Scientist: The target is a serine/threonine protein kinase from an Acidiferrobacteraceae bacterium, possibly just one domain of it: MAKDKLNKIERFTGLFDLPGEGFVAQIRNGVDTRLYDRQGLQHLIVKRKKTGEDFEALDNALAQINILVEVGRAVNI

The starting design is an 84-residue minibinder: SPDENVDYSEVVKTLEDLLEALESGKMSVDEVLDKIIELLESVGKYPPANIAKQYKEARASKKIVIHLIKALIEYMNVLRMADQ

Predicted complex (target, then binder):
Amino acid sequence: MAKDKLNKIERFTGLFDLPGEGFVAQIRNGVDTRLYDRQGLQHLIVKRKKTGEDFEALDNALAQINILVEVGRAVNI
Amino acid sequence: SPDENVDYSEVVKTLEDLLEALESGKMSVDEVLDKIIELLESVGKYPPANIAKQYKEARASKKIVIHLIKALIEYMNVLRMADQ
């Protein structure tokens, strides 16, 4: 039971501010690791919601990136 | 079931009303943060609700909370667009 859910459960495992790229989120699914920027997260979330697939990790990452980008602009003035 | 039947248009409208209330001074920073937390928890978005709680505890400035609301509006608009 837990093993089967782990194979289909994505996890938001890291957030990186990459020079020249901006914030990217690390999403892991078992041994598979992917990096998504804000636009990639948005695209995937829209797709996943329409197909009924899980998007919780992507959702959490997008919320955090949006806050960091916008609030970071405010602090850096 | 986290965002089943959530009306994201109403969520965005509520955030826009809070932004206006904060910018006009009709609500304090603390009152606005309380409403943001309540709203986000009511639609099951606990990670950003917890960030708002941290901002309240840290006594975040009005300027920072304005930008928090703007970020949340853009985030919620992504979820709203997925429903279209």
């Amino acid at each position: 039971m837990a093993k089967d859910k782990l194979n289909k459960i994505e996890r938001f495992t890291g957030l990186f501010d990459l020079p020249g790229e901006g914030f990217v989120a690390q999403i892991r699914n078992g041994v598979d690791t992917r990096l998504y920027d804000r636009q990639g997260l948005q695209h995937l979330i829209v797709k996943r919601k329409k197909t009924g697939e899980d998007f919780e990790a992507l959702d959490n990452a997008l919320a955090q990136i949006n806050i960091l980008v916008e609030v970071g602009r405010a602090v850096n003035i | 079931s986290p965002d089943e039947n959530v009306d994201y248009s109403e969520v965005v409208k509520t955030l826009e009303d809070l932004l206006e209330a904060l910018e006009s001074g009709k609500m304090s920073v603390d009152e606005v943060l309380d409403k943001i937390i309540e709203l986000l928890e009511s639609v099951g978005k606990y990670p950003p609700a917890n960030i708002a709680k941290q901002y309240k505890e840290a006594r975040a400035s009005k300027k920072i909370v304005i930008h928090l609301i703007k970020a949340l509006i853009e985030y919620m608009n992504v979820l709203r667009m997925a429903d279209q």

How does it sit?

Colleague: Its third and fourth helices lie against a mostly helical surface, covering the target's Leu62, Ala63, Ile67 and Val71. Salt bridges join binder Asp3 and Asp83 to target Lys49, binder Lys45 to target Asp59, and binder Glu74 to target Arg38. All structures and outcomes here are computed, not measured.

Scientist: True or false: proline 47 to asparagine, with tyrosine 75 to serine, strengthens binding.

Colleague: True, predicted binding improves, and this becomes the baseline. Asn47 keeps proline's contact with target Asn60. Ser75 gives up tyrosine's reach to target Asp59 and Leu62 but hydrogen-bonds to Asn66. Binder Tyr8, Val78 and Leu79 gain contacts, so the smaller side chain may let the helix settle.

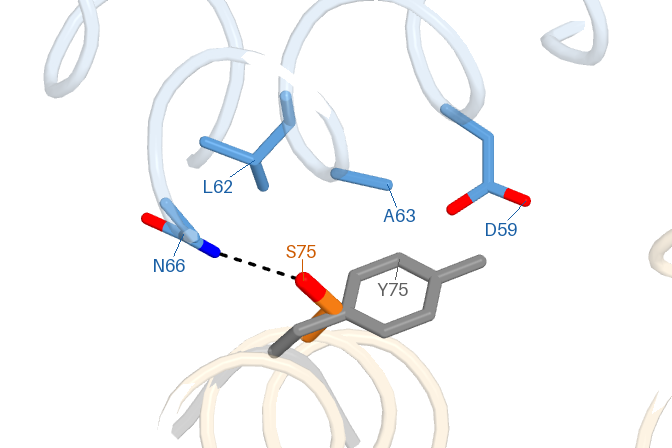
Tyrosine 75 to serine beside target Asp59, Leu62, Ala63 and Asn66, with the old side chain gray, the new orange and the target's residues blue. Here and below, any dashes link polar atoms that lie close in one sampled model; the text goes by what most predictions agree on, which may be fewer bonds.

Scientist: Would you expect proline 48 to histidine, isoleucine 51 to glutamate and histidine 67 to arginine to help engagement?

Colleague: Yes, they should help, and all enter the baseline. His48 meets target Asp59 and Ala63, where proline only grazed Asn60. Glu51 adds a hydrogen bond to target Gln64. Arg67 loses histidine's hydrogen bonds to target Glu70 but lies along it and Val71, plausibly suiting the negative charge. No substitution can take sole credit.

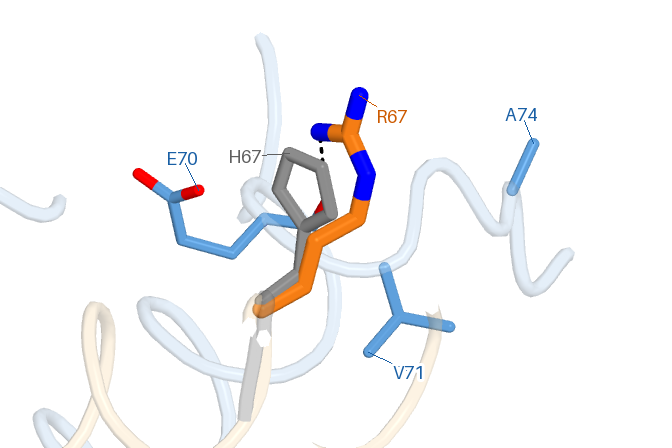
Histidine 67 to arginine, with target Glu70, Val71 and Ala74.

Scientist: Would alanine 71 to tyrosine and leucine 79 to tryptophan loosen the hold?

Colleague: Yes, greatly in the prediction, which finds no reliable placement. Ala71 sat against target Asn66, Ile67 and Glu70, and Leu79 against Lys49 and Phe55. Either large ring could crowd the interface.

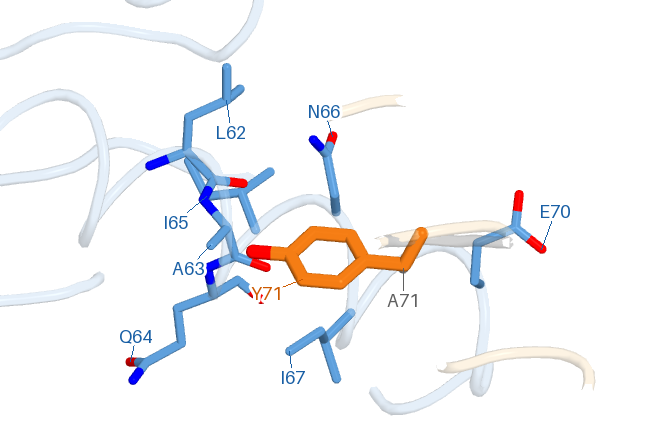
Alanine 71 to tyrosine, overlaid on the earlier pose, near target Asn66, Ile67 and Glu70.

Scientist: Do valine 32 to alanine, glutamate 51 to isoleucine and isoleucine 66 to valine reduce the hold?

Colleague: No, the predicted hold is about the same, so the baseline stays. Binder positions 32 and 66 make no lasting target contact. Ile51 still touches target Ile67, and the lost Gln64 hydrogen bond seems dispensable.

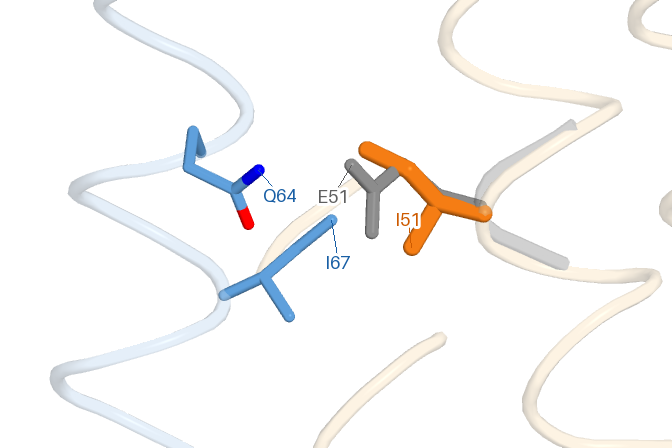
Glutamate 51 to isoleucine, with target Gln64 and Ile67.

Scientist: Do tyrosine 55 to tryptophan, leucine 79 to alanine, alanine 82 to leucine and aspartate 83 to asparagine help or hurt?

Colleague: They hurt badly in the model, leaving the pose uncertain. Tyr55 covered target Ile67 and Val71. The other three all met target Lys49, so altering their sizes and removing a charge may unsettle that site.

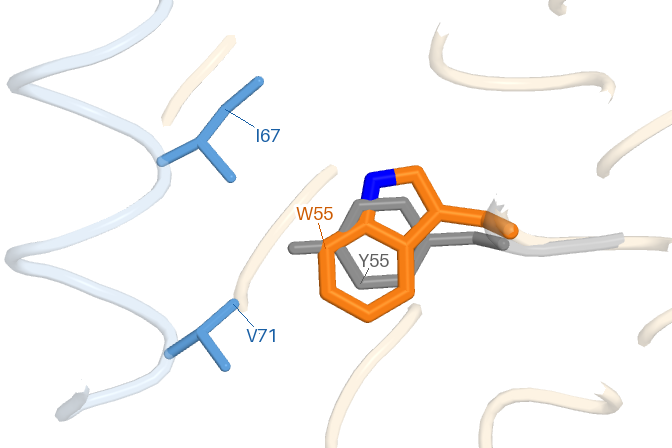
Tyrosine 55 to tryptophan, overlaid on the earlier pose, with target Ile67 and Val71.

Scientist: What would you expect from asparagine 5 to glycine and alanine 71 to glycine?

Colleague: Expect roughly unchanged binding, and neither is kept. Position 5 has no steady target contact. Gly71 only brushes alanine's former partners, but binder Lys70 and Leu72 now reach target Glu70 and Ile67, perhaps compensating.

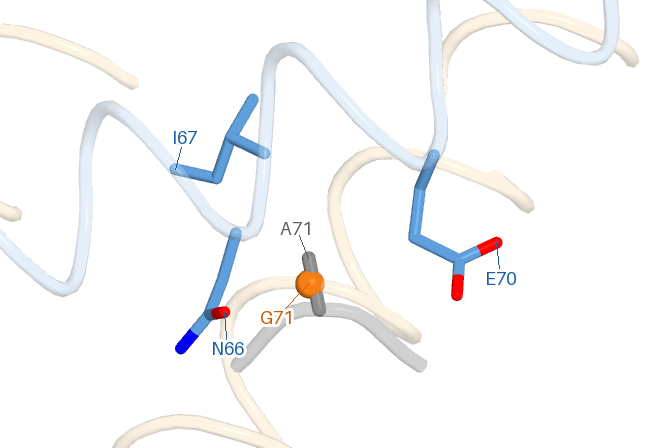
Alanine 71 to glycine, with target Asn66, Ile67 and Glu70.

Scientist: True or false: serine 1 to threonine, aspartate 3 to glutamate, glutamate 51 to arginine and tyrosine 55 to glutamate strengthen binding.

Colleague: False; predicted binding weakens. Position 1 stays uninvolved, and Glu3 loses target Lys49 and Phe55. Arg51 trades the hydrogen bond to target Gln64 for contact with Val75. Glu55 pairs with target Arg73 but abandons Ile67 and Val71, and a salt bridge may poorly replace that hydrophobic cover.

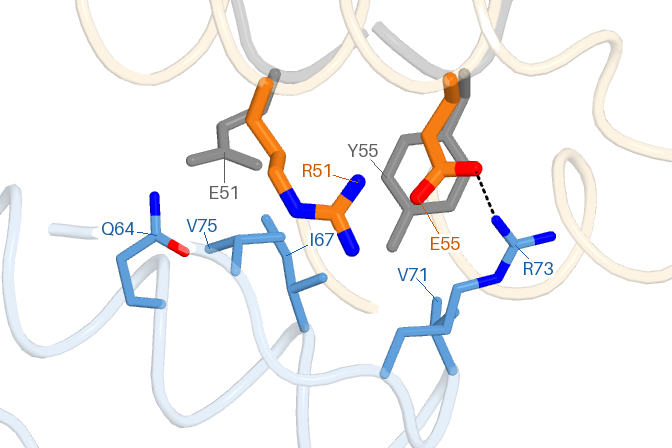
Glutamate 51 to arginine and tyrosine 55 to glutamate, with target Gln64, Ile67, Val71, Arg73 and Val75.

Scientist: Would histidine 48 to proline, serine 75 to tryptophan and aspartate 83 to glutamate help engagement?

Colleague: No, they should hinder it severely, and no dependable pose emerges. His48 and Ser75 both touched target Ala63, where tryptophan may be too bulky. Asp83's bridge to target Lys49 is also at stake.

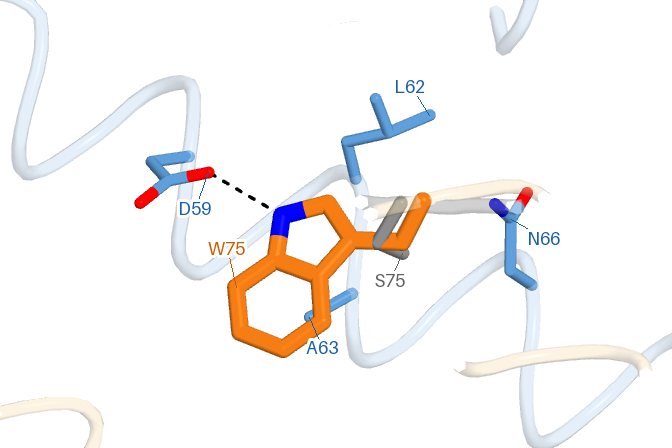
Serine 75 to tryptophan, with target Asp59, Leu62, Ala63 and Asn66.

Scientist: Would aspartate 3 to arginine and lysine 45 to asparagine loosen the hold?

Colleague: Yes, sharply, by a prediction that cannot settle on a pose. Both residues formed salt bridges. Arg3 would bring positive charge toward target Lys49, and Asn45 has none to offer target Asp59.

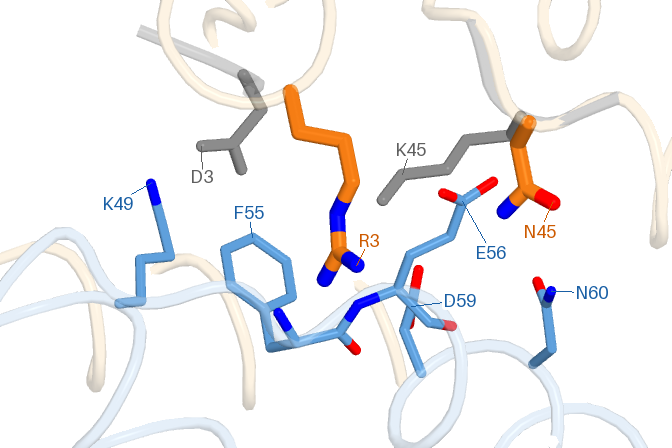
Aspartate 3 to arginine and lysine 45 to asparagine, overlaid on the earlier pose, near target Lys49, Phe55 and Asp59.

Scientist: Do threonine 14 to glutamate and alanine 52 to valine reduce the hold?

Colleague: No, the modelled hold is essentially unaffected. Neither position steadily touches the target, before or after, and the baseline stays.

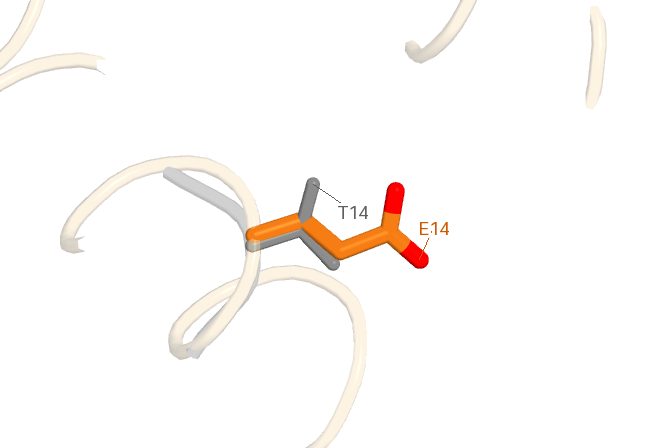
Threonine 14 to glutamate, with no target residue close enough to draw.

Scientist: Do aspartate 3 to glutamate and glutamate 51 to histidine help or hurt?

Colleague: Neither, by prediction, and they are not kept. Glu3 again loses target Lys49, so that bridge appears expendable here. His51 drops the hydrogen bond but rests against target Gln64 and Ile67.

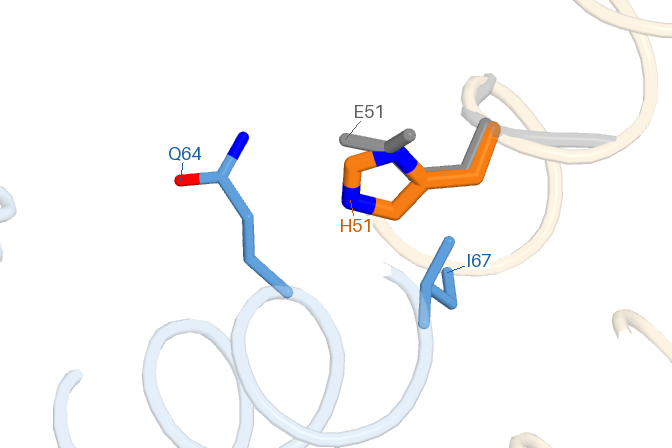
Glutamate 51 to histidine, with target Gln64 and Ile67.

Scientist: What would you expect from aspartate 3 to serine and glutamate 51 to alanine?

Colleague: Expect much weaker binding. Ser3 loses the same contacts Glu3 did, and the negative charge too. Ala51 loses target Gln64 and scarcely reaches Ile67. Position 51 may need a longer side chain, though the two effects are not separated.

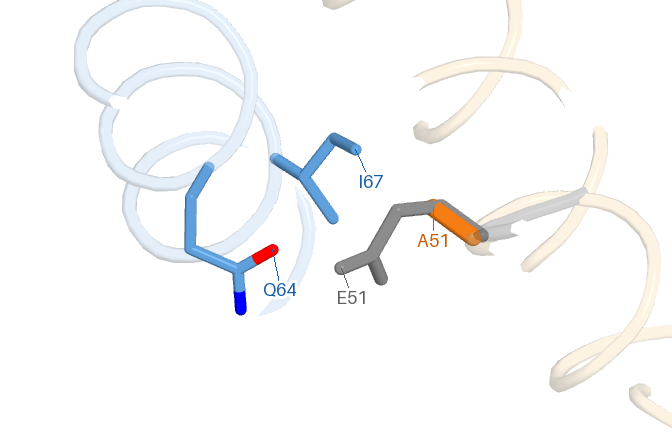
Glutamate 51 to alanine, with target Gln64 and Ile67.

Scientist: True or false: lysine 45 to arginine, glutamate 51 to alanine, leucine 68 to phenylalanine and leucine 79 to serine strengthen binding.

Colleague: False; predicted binding falls steeply, without a trustworthy pose. Arg45 keeps its charge, but Ala51 and Phe68 reshape the cover over target Ile67, and polar Ser79 probably cannot replace leucine against target Phe55.

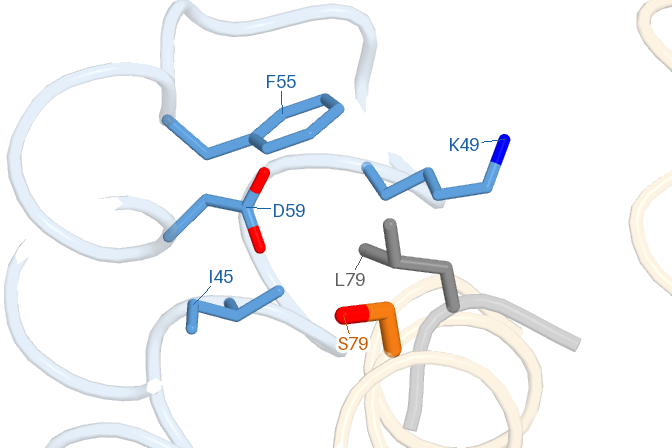
Leucine 79 to serine, overlaid on the earlier pose, with target Ile45, Lys49, Phe55 and Asp59.

Scientist: Would tyrosine 55 to tryptophan, alanine 71 to isoleucine and valine 78 to tyrosine help engagement?

Colleague: No, they should hinder it greatly, and the placement becomes unclear. All three enlarge side chains already touching the target, with Val78 nestled among its Gln42, Ile45 and Leu62. Crowding is a reasonable guess.

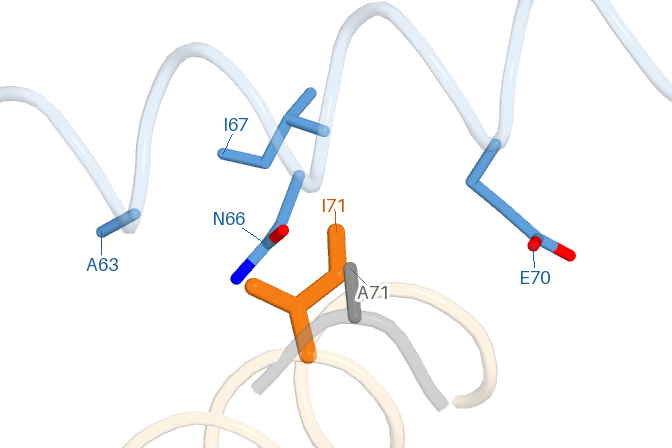
Alanine 71 to isoleucine, with target Ala63, Asn66, Ile67 and Glu70.

Scientist: Would tyrosine 8 to histidine, isoleucine 64 to phenylalanine and arginine 67 to lysine loosen the hold?

Colleague: Yes, the modelled hold loosens drastically, with no convincing pose. Tyr8 touched target Lys49, Ile64 skimmed Val71, and Arg67 lay along Glu70 and Val71. Those contacts don't identify the cause.

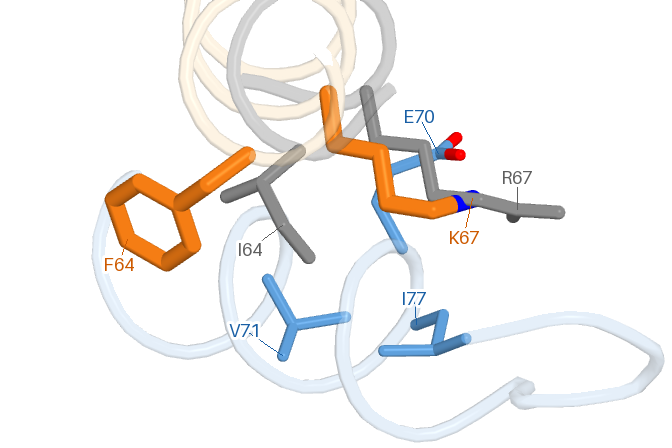
Arginine 67 to lysine and isoleucine 64 to phenylalanine, with target Glu70, Val71 and Ile77.

Scientist: Do histidine 48 to serine, glutamate 51 to isoleucine, glutamate 74 to histidine and valine 78 to threonine reduce the hold?

Colleague: Yes, the predicted hold is reduced. Ser48 loses target Asp59 and most contact with Ala63. His74 swaps the bridge to target Arg38 for a hydrogen bond to Glu70. Thr78 keeps valine's neighbours but adds polarity among them. Ile51, tolerated earlier, is the least likely cause.

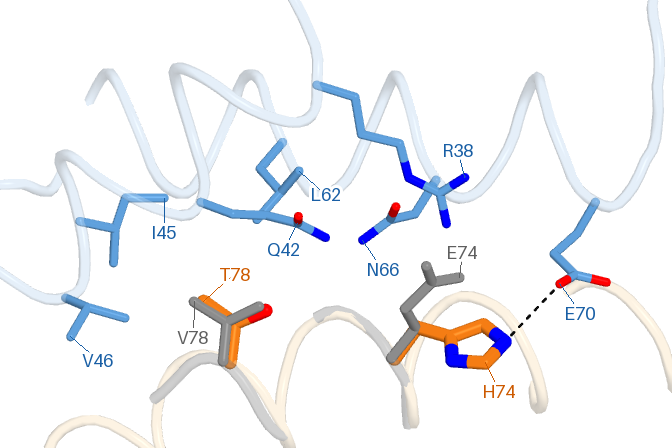
Valine 78 to threonine and glutamate 74 to histidine, near target Arg38, Gln42, Ile45, Leu62 and Glu70.

Scientist: Do glutamate 51 to leucine and serine 75 to tyrosine help or hurt?

Colleague: They hurt heavily in the prediction, and the pose is unresolved. Both replace hydrogen-bonding residues, the partners of target Gln64 and Asn66. Tyr75 fitted the starting design, so any crowding would depend on its changed neighbours.

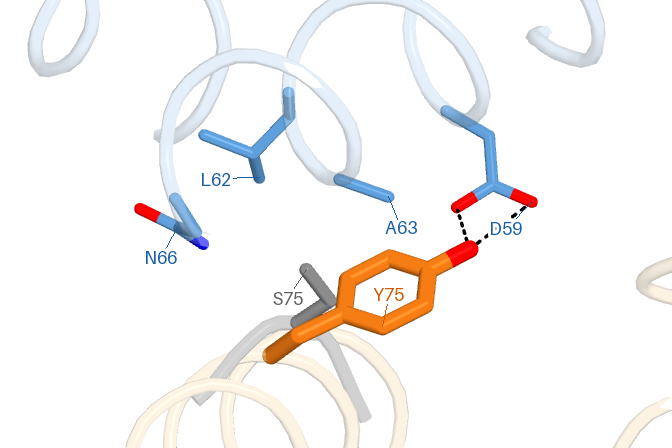
Serine 75 to tyrosine, with target Asp59, Leu62, Ala63 and Asn66.

Scientist: What would you expect from aspartate 3 to tyrosine and aspartate 83 to glutamate?

Colleague: Expect far weaker binding. Tyr3 has no stable target contact, and Glu83 hardly reaches target Lys49. Both bridges to that lysine vanish, which may cost much more than losing one.

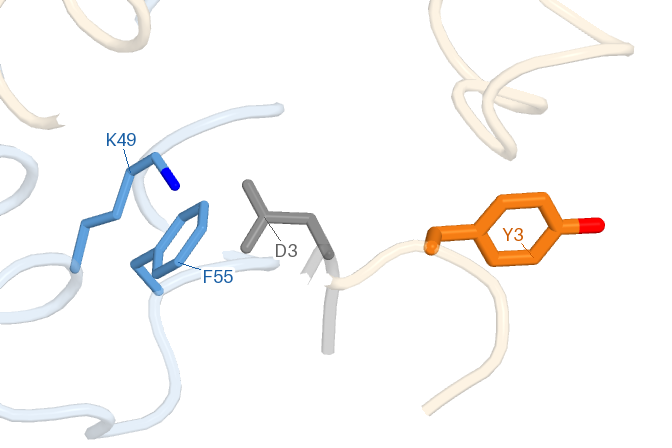
Aspartate 3 to tyrosine, with target Lys49 and Phe55.

Scientist: True or false: proline 2 to asparagine, glutamate 51 to isoleucine, isoleucine 66 to valine and alanine 71 to glycine strengthen binding.

Colleague: True, predicted binding improves, giving a new baseline. Ile51 lies against target Gln64 and Ile67. Gly71 sheds most of alanine's contact, while binder Lys70 and Leu72 again reach target Glu70 and Ile67. Asn2 and Val66 make no steady target contact. Three of these substitutions appeared in neutral rounds, so the contacts don't fully explain the gain.

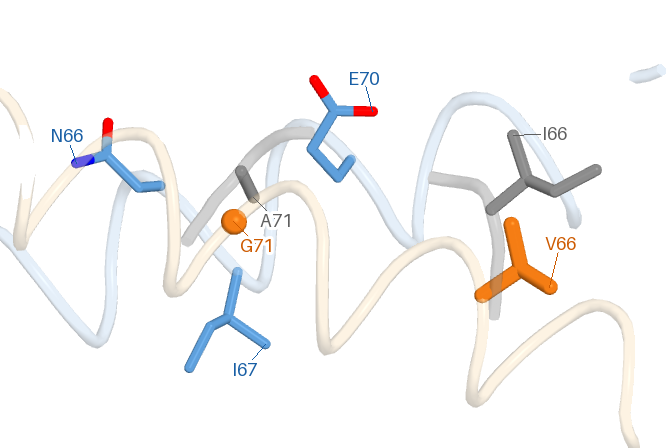
Alanine 71 to glycine and isoleucine 66 to valine, with target Asn66, Ile67 and Glu70.

Scientist: Which design is best overall?

Colleague: That last one, predicted to bind far better than the start, with a confidently modelled interface: SNDENVDYSEVVKTLEDLLEALESGKMSVDEVLDKIIELLESVGKYNHANIAKQYKEARASKKIVVRLIKGLIESMNVLRMADQ

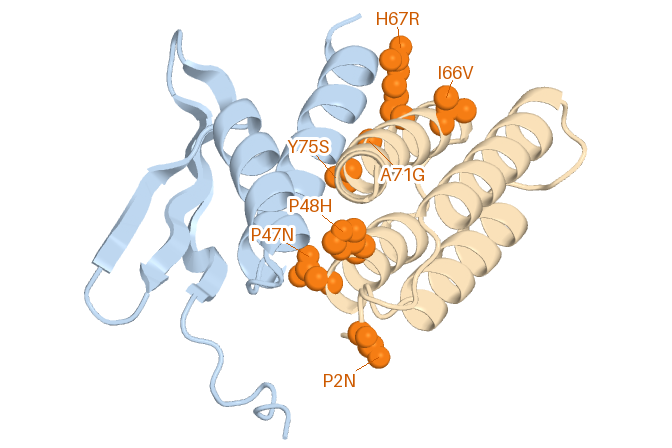
The final complex, with the target pale blue, the binder pale orange and side chains differing from the start as orange spheres.

Scientist: So what does this target want?

Colleague: The predictions favor hydrophobic cover over its Ile67 and Val71, from binder Ile51, Tyr55, Ile64, Leu68 and Leu72, with Val78 against its Ile45 and Leu62, and Leu79 against its Phe55. They favor small residues at binder positions 71 and 75, and histidine at 48 beside target Asp59 and Ala63. Around these go complementary charges: binder Asp3 and Asp83 for target Lys49, Lys45 for Asp59, Arg67 for Glu70, and Glu74 for Arg38.

They disfavor bulk at binder positions 71, 75 and 78, alanine at 51, replacing Tyr55 or Leu79, and losing both bridges to target Lys49. Since the substitutions came in groups, each preference remains an inference.